The target is an excisionase family DNA binding protein from Actinomycetes.

Target sequence: MTASTDYATDDRSPQHQPHDGSSRQVSTTEEVAATPLLLLTVEQAAKRLGIGRTTCYALVSSGEIESVPVGRLRRIPAECISEYVNRLRAAARTTNQAA

Starting nanobody, numbered sequentially along the chain: QVQLVESGGGLVQAGGSLRLSCAASGLTVSKAAMAWFRRAPGKEREFVAAIGRIIGVPYYADSVKGRFTISRDHAKNTVSLQMNSLRPEDTAVYYCAARTEPVYRFLKYEYYYDYWGQGTRVTVSA

Predicted complex (target, then binder):
Amino acid sequence: MTASTDYATDDRSPQHQPHDGSSRQVSTTEEVAATPLLLLTVEQAAKRLGIGRTTCYALVSSGEIESVPVGRLRRIPAECISEYVNRLRAAARTTNQAA
Amino acid sequence: QVQLVESGGGLVQAGGSLRLSCAASGLTVSKAAMAWFRRAPGKEREFVAAIGRIIGVPYYADSVKGRFTISRDHAKNTVSLQMNSLRPEDTAVYYCAARTEPVYRFLKYEYYYDYWGQGTRVTVSA
Repeated sequence: MTASTDYATDDRSPQHQPHDGSSRQVSTTEEVAATPLLLLTVEQAAKRLGIGRTTCYALVSSGEIESVPVGRLRRIPAECISEYVNRLRAAARTTNQAA
Repeated sequence: QVQLVESGGGLVQAGGSLRLSCAASGLTVSKAAMAWFRRAPGKEREFVAAIGRIIGVPYYADSVKGRFTISRDHAKNTVSLQMNSLRPEDTAVYYCAARTEPVYRFLKYEYYYDYWGQGTRVTVSA
């Protein structure tokens, strides 16, 4: 019986992780590589910001977070993530924002 | 049908303060990206400040950070620019601008905005 993938020889952690929770099924390899990306997808940017993908997409498509075209794709430069966080910090210091 | 009307411009001494206001009709300020741009004599129109429509964290040009504050007043349907510590270099016609629909552009670029006011003149004397 093949667990659910071609590499079910060891039991390792099959794709059917009992509880999801990002149990490392993806990050193990990335953790080892550790090379930071300069241009992020919306999903990667959302993960770096700690917000939902839908919210991040809205921020990018509304022009609140800067993005650049790469052919037909849009990407978010990593520096623009930092710049956005700096804006959030500055706003929190001044006064309550309506949002 | 959308109209943006700036007010509050005038003559002020360097170091002084001025508050610009932009009254909007035909759109709801809290649901739009709003910005201020300015054009100094003999120069291109340049970005000053913006506030977006999703989260609405303000964004400022480096030349005005710490001196200018953009804000919205939902009850009056206006956006304002509080300008403090004014310098002669701030002399310009100031324009209010708005965007209501999504577009893949950053809000500091002038062609991100579809609607523009007529401008209000600010003169800062030495």

All structures and outcomes here come from computational prediction, and none has been checked by experiment.

The first mutant has glycine in place of Tyr59, in the binder's CDR2, and is predicted to bind far worse than the starting design, which serves as the reference. The tyrosine rests against target Arg87, whereas the glycine mutant cannot be placed on the target with confidence. Removing the side chain probably takes away a surface that supports the long arginine, and it may also loosen the backbone.

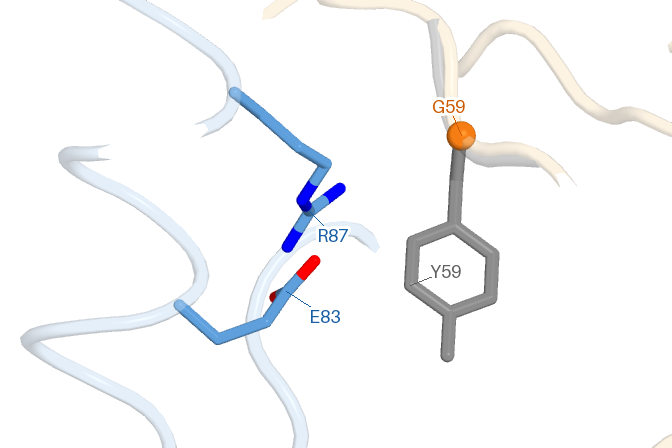
Glycine in place of Tyr59, laid onto the reference pose near target Glu83 and Arg87, with the old side chain gray, the new residue orange and the target's residues blue. Throughout, dashed lines are the polar contacts of just the one model drawn; the text follows the consensus of the predictions, so the two can differ.

Valine in place of Ile54, also in CDR2, scores about level with the reference. Both residues lie against target Ala58, Leu59 and Ser62 and make a backbone hydrogen bond to Glu64, although binder Gly52 loses its own bond to that glutamate. The shorter branched side chain seems sufficient for this helical patch. Isoleucine stays.

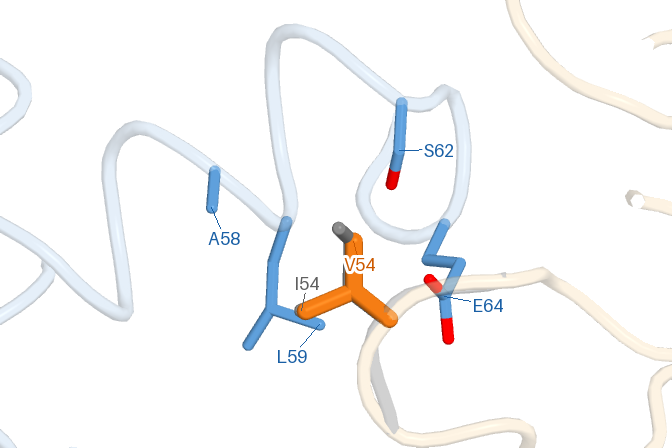
Valine in place of Ile54, with target Ala58, Leu59, Ser62 and Glu64.

In CDR3, methionine in place of Pro102 is expected to hurt greatly. Proline sits against target Ser61, and with methionine no reliable arrangement of the complex emerges. The long hydrophobic side chain may suit this part of the loop poorly, but the contacts do not establish a cause.

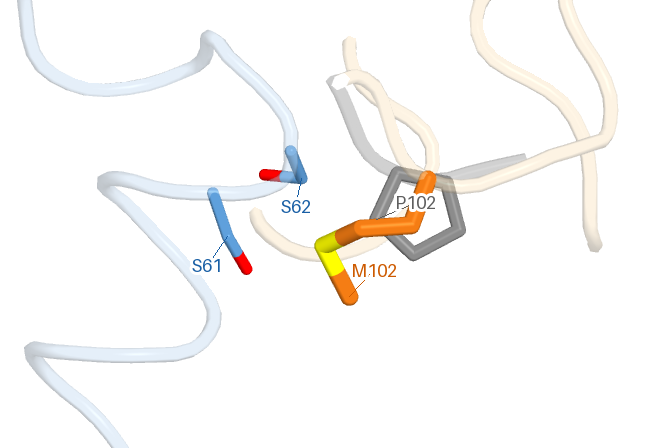
Methionine in place of Pro102, overlaid on the reference pose beside target Ser61 and Ser62.

Lysine in place of Val57, in CDR2, is predicted to impair binding severely. Valine nestles among Tyr84, Arg87 and Leu88 on a target helix, while the mutant has no dependable binding position. A long, positively charged side chain is probably a poor match for a largely hydrophobic patch that already holds an arginine.

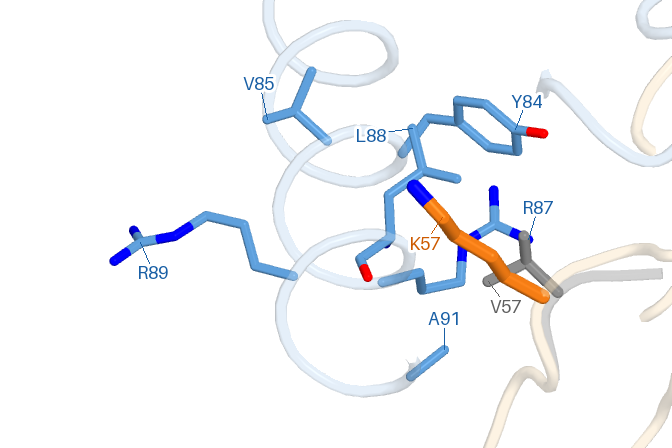
Lysine in place of Val57, laid onto the reference pose with target Tyr84, Arg87, Leu88 and their neighbours.

With leucine in place of Tyr59, the nanobody is expected to be a far weaker binder. The ring that lay against target Arg87 is gone, and the placement of the binder becomes uncertain, as it does with glycine. Hydrophobic bulk alone appears inadequate here, perhaps because a flat aromatic face suits arginine better than a branched chain does.

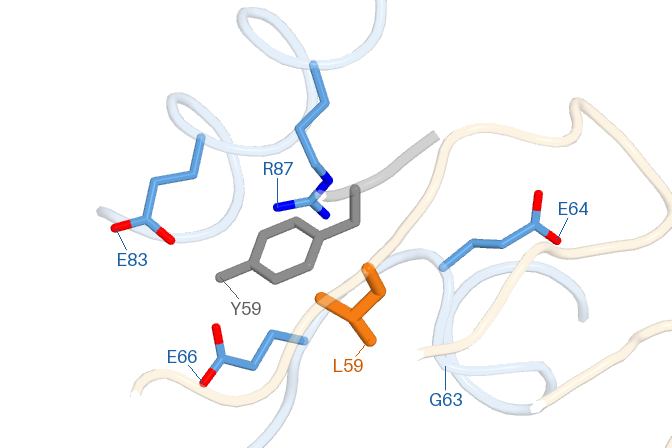
Leucine in place of Tyr59, with target Gly63, Glu64, Glu66, Glu83 and Arg87.

Alanine in place of Val103, in CDR3, leaves predicted binding essentially unchanged. Either residue makes a hydrogen bond from its backbone to that of target Ser61, which may be why trimming the side chain costs so little. The bond between binder Gly52 and target Glu64 drops out, and the reference keeps valine.

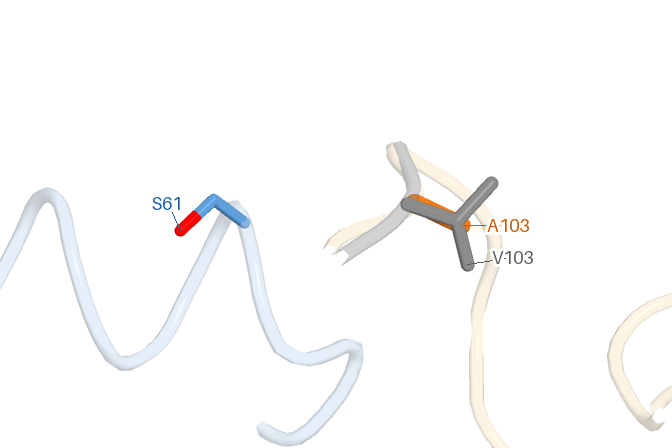
Alanine in place of Val103, next to target Ser61.

Glutamate in place of Pro102 is predicted to bind about as well as the reference and is not carried forward. It only grazes target Ser61, where proline made a fuller contact. Binder Ile54 gains contact with target Glu64, while Gly52 loses its bond there and binder Phe106 leaves target Gly63. Proline's rigid ring is evidently dispensable, so its loss alone cannot explain the methionine result.

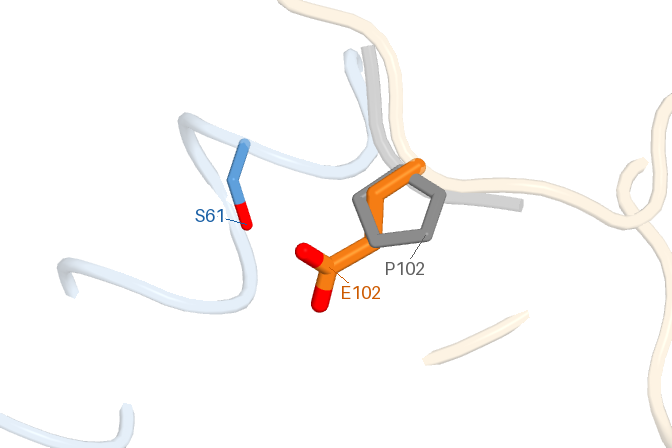
Glutamate in place of Pro102, next to target Ser61.

The mutant with arginine in place of Tyr109, in CDR3, scores below the reference. Tyrosine makes only a glancing contact with target Glu66. Arginine could in principle pair with that acid, yet the mutant settles into no trustworthy pose. So slight an original contact does little to explain the loss.

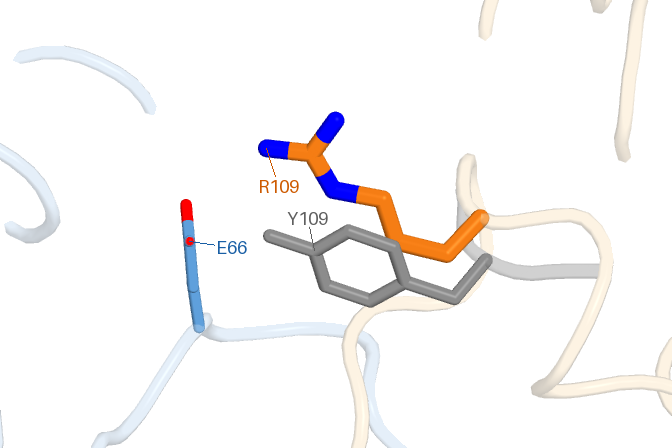
Arginine in place of Tyr109, near target Glu66.

Glutamate in place of Arg53, in CDR2, is expected neither to help nor to hurt. The backbone hydrogen bond to target Glu64 survives, although two negative charges now sit close together. Binder Phe106 trades target Gly63 for Arg87, and binder Gly52 loses its bond to target Glu64. Tolerance of a charge reversal suggests that the arginine's charge contributes little. The reference is unchanged.

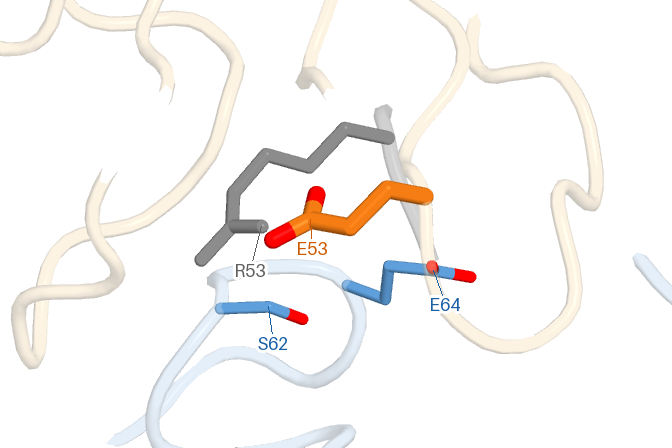
Glutamate in place of Arg53, with target Ser62 and Glu64.

Threonine in place of Val103 is predicted to improve binding, and this mutant becomes the reference. Where valine's backbone bonded only to that of target Ser61, threonine's also bonds to Gly63. Binder Ile54 and Phe106 gain contacts with target Glu64 and Arg87, respectively. Meanwhile, binder Tyr104 stops packing against target Tyr57, as do binder Phe106 and Leu107 against target Gly63. Threonine keeps valine's branched shape but adds a hydroxyl, which may let the loop settle where the two backbones pair better.

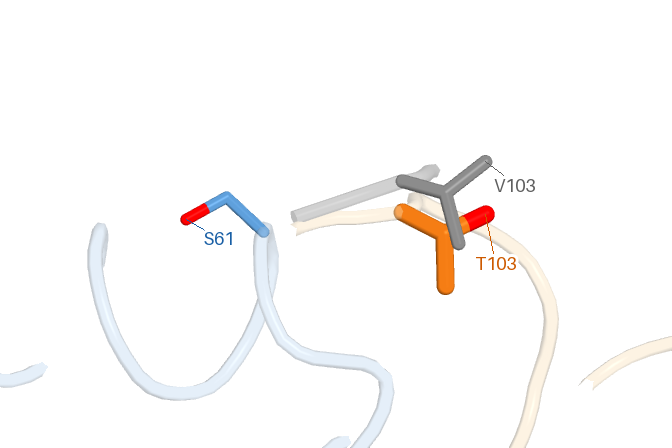
Threonine in place of Val103, next to target Ser61.

With arginine in place of Tyr104, in CDR3, the design is predicted to bind worse than the new reference. Tyrosine covers target Val60, Ser61 and Arg74. Arginine retains only Arg74, gaining a backbone hydrogen bond there but bringing two positive charges together. Binder Thr103 loses its bond to target Gly63, and binder Phe106 shifts from target Arg87 back to Gly63. Lost packing and charge repulsion are both plausible causes.

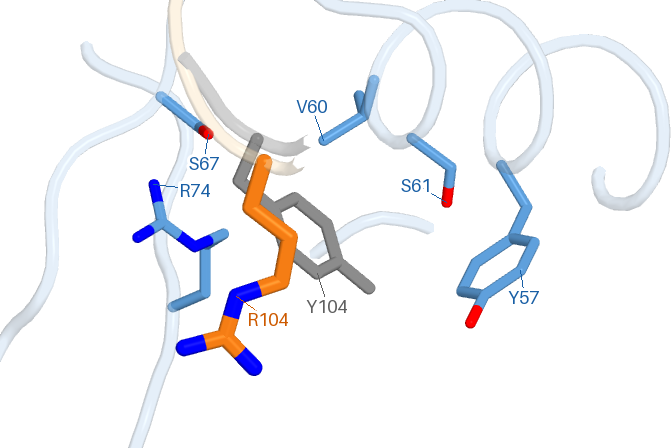
Arginine in place of Tyr104, with target Tyr57, Val60, Ser61, Ser67 and Arg74.

Phenylalanine in place of Thr103 is expected to hurt. The backbone bond to target Ser61 remains, but the one to Gly63 disappears. Binder Tyr104 gains a backbone bond to target Arg74 and binder Leu107 regains contact with target Gly63, without making up the difference. Like valine and alanine, phenylalanine makes only one of threonine's two bonds, which supports the idea that the second matters.

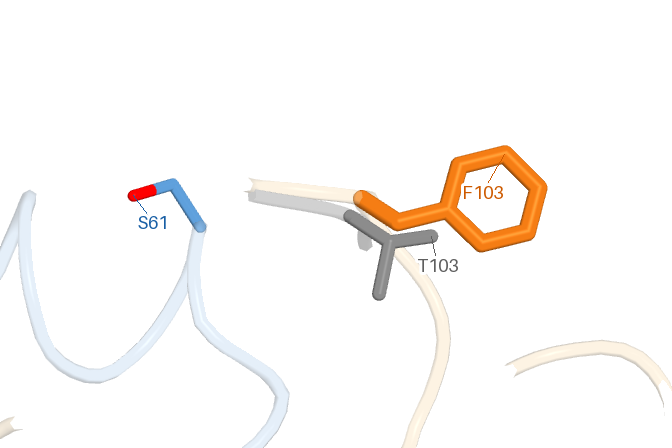
Phenylalanine in place of Thr103, next to target Ser61.

Glutamate in place of Leu107, in CDR3, scores far below the reference. Leucine lies against target Glu64, so the replacement puts one acid beside another. It keeps the backbone bond to target Gly63 and forms a salt bridge with Arg87, but binder Phe106 loses contact with that arginine and binder Thr103 loses its bond to the glycine. Repulsion and lost packing probably outweigh the new ion pair.

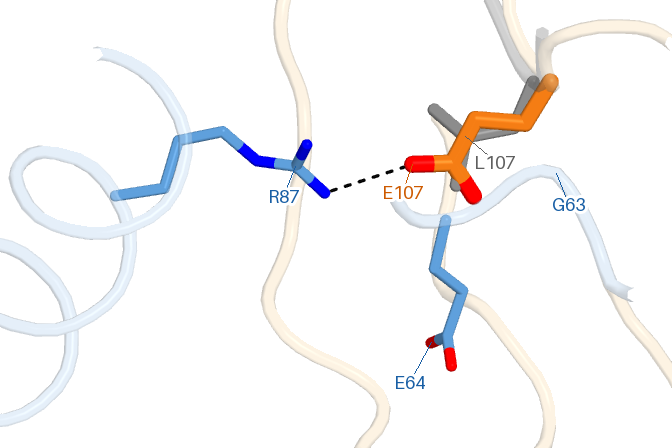
Glutamate in place of Leu107, with target Gly63, Glu64 and Arg87.

The mutant carrying lysine in place of Phe106, in CDR3, is expected to be a weaker binder. The ring spans target Glu64, Ile65, Glu66 and Arg87, whereas lysine reaches only Glu66, with which it forms a salt bridge. Binder Leu107 also loses its backbone bond to target Gly63, and binder Tyr59 its contact with target Glu83. Broad coverage of this target loop seems worth more than a single charge pair.

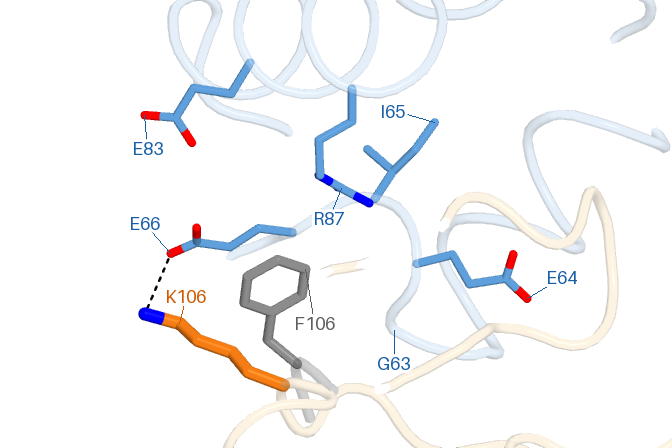
Lysine in place of Phe106, with target Gly63 through Glu66, Glu83 and Arg87.

Phenylalanine in place of Tyr59 makes little difference to predicted binding, and tyrosine is retained. The ring still rests on target Arg87, though the contact tyrosine makes with Glu83 is lost. Taken with the glycine and leucine mutants, this suggests that the aromatic ring is the important feature and the hydroxyl is optional.

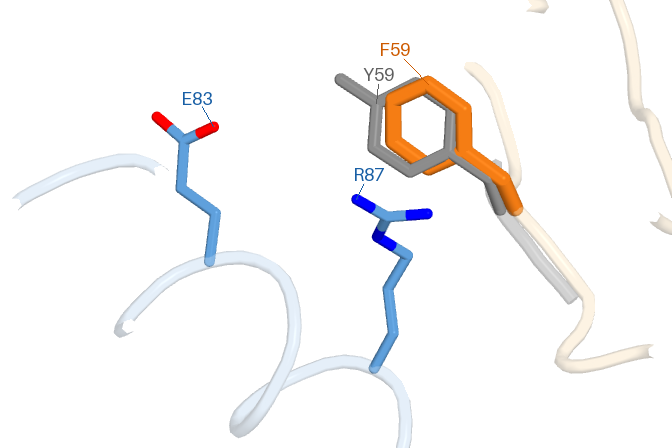
Phenylalanine in place of Tyr59, with target Glu83 and Arg87.

Histidine in place of Tyr112, in CDR3, is expected to help, and it joins Thr103 in the reference. Tyrosine makes a hydrogen bond to the backbone of target Ser62, while histidine merely brushes Ser62 and Gly63. The contacts do not account for the gain, although a smaller ring might fit more easily beside the end of the target helix.

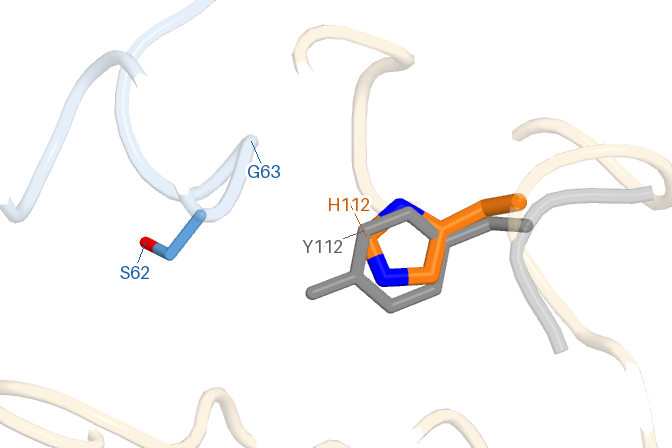
Histidine in place of Tyr112, with target Ser62 and Gly63.

Methionine in place of Arg53 is predicted to bind better and is carried forward with Thr103 and His112. It keeps the backbone bond to target Glu64 and adds packing against Ser62. Binder Val57 gains a backbone bond to target Glu64, while binder Ile54 and Phe106 lose their packing with target Glu64 and Arg87, respectively. Since glutamate at this position made no difference earlier, the benefit more likely comes from the fit of a flexible nonpolar side chain than from simply removing a positive charge.

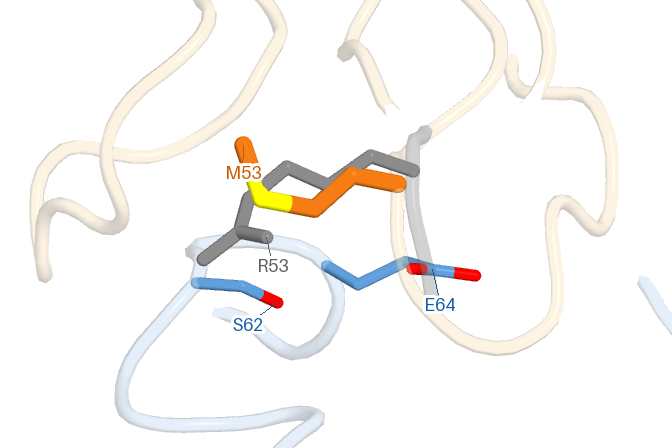
Methionine in place of Arg53, with target Ser62 and Glu64.

Asparagine in place of His112 is predicted to impair binding relative to this reference. Histidine's light contacts with target Ser62 and Gly63 give way to no consistent contact at all, although binder Pro102 now meets target Ser62. Smaller is therefore not always better here, and a compact ring may offer a fit that neither tyrosine nor asparagine provides.

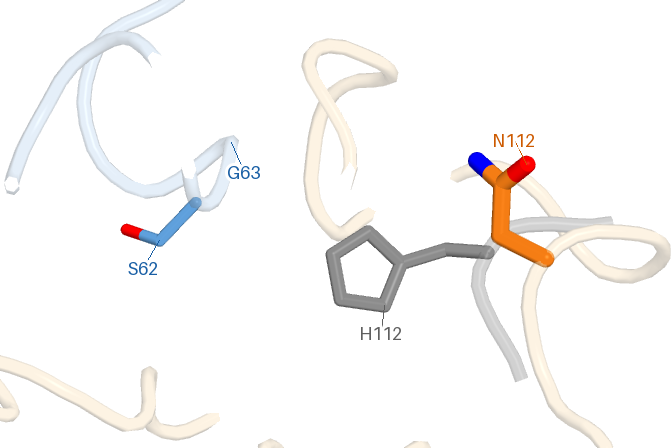
Asparagine in place of His112, with target Ser62 and Gly63.

Lysine in place of Phe106, now alongside Met53 and His112, again scores below the reference. Phenylalanine lies against target Ile65 and Glu66, while lysine touches only Glu66 and forms a salt bridge with it. Binder Ile54 regains contact with target Glu64, but binder Met53 leaves target Ser62, and the backbone bonds from binder Val57 to target Glu64 and binder Leu107 to target Gly63 are lost. That last bond breaks in both lysine mutants, suggesting that the ring helps position its neighbour.

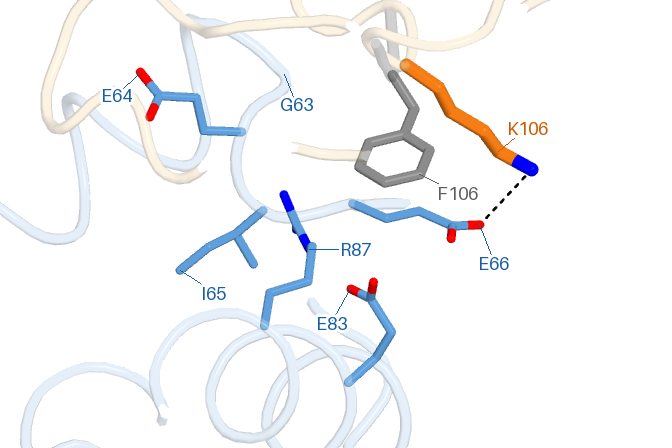
Lysine in place of Phe106, shown with target Gly63 through Glu66, Glu83 and Arg87.

The best design overall has methionine in place of Arg53, threonine in place of Val103 and histidine in place of Tyr112. It is predicted to bind far better than the starting nanobody, and its interface is modelled with confidence.

Final sequence: QVQLVESGGGLVQAGGSLRLSCAASGLTVSKAAMAWFRRAPGKEREFVAAIGMIIGVPYYADSVKGRFTISRDHAKNTVSLQMNSLRPEDTAVYYCAARTEPTYRFLKYEYHYDYWGQGTRVTVSA

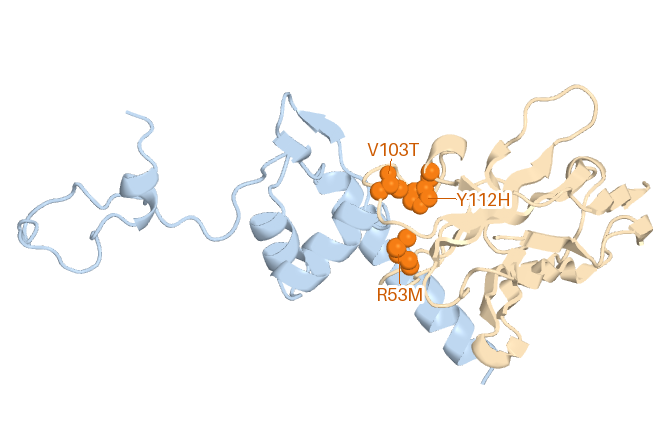
The whole final complex, with the target pale blue, the binder pale orange and the side chains that differ from the start as orange spheres.

The predictions favor a binder that holds the target's Ser61 to Glu64 segment through backbone hydrogen bonds and surrounds them with nonpolar packing. In CDR2, binder residues 53 to 57 all make backbone bonds to target Glu64. Methionine is preferred at 53, isoleucine or valine serves at 54, and Ile55 covers target Leu59. Facing the target helix that carries Tyr84, Arg87 and Leu88, the favored binder residues are valine at 57 and an aromatic ring at 59.

In CDR3, the predictions favor threonine at 103 for backbone pairing with target Ser61 and Gly63, tyrosine at 104 against target Val60 and Arg74, phenylalanine at 106 over target Ile65 and Glu66, and leucine at 107 beside target Glu64. Histidine is preferred at 112, for reasons that remain unclear. The replacements to avoid are those that put charge at packing positions, namely lysine at 57 or 106, arginine at 104 and glutamate at 107, even where a salt bridge forms. Losing the ring at 59 is also expected to hurt, as are methionine at 102, phenylalanine at 103, arginine at 109 and asparagine at 112.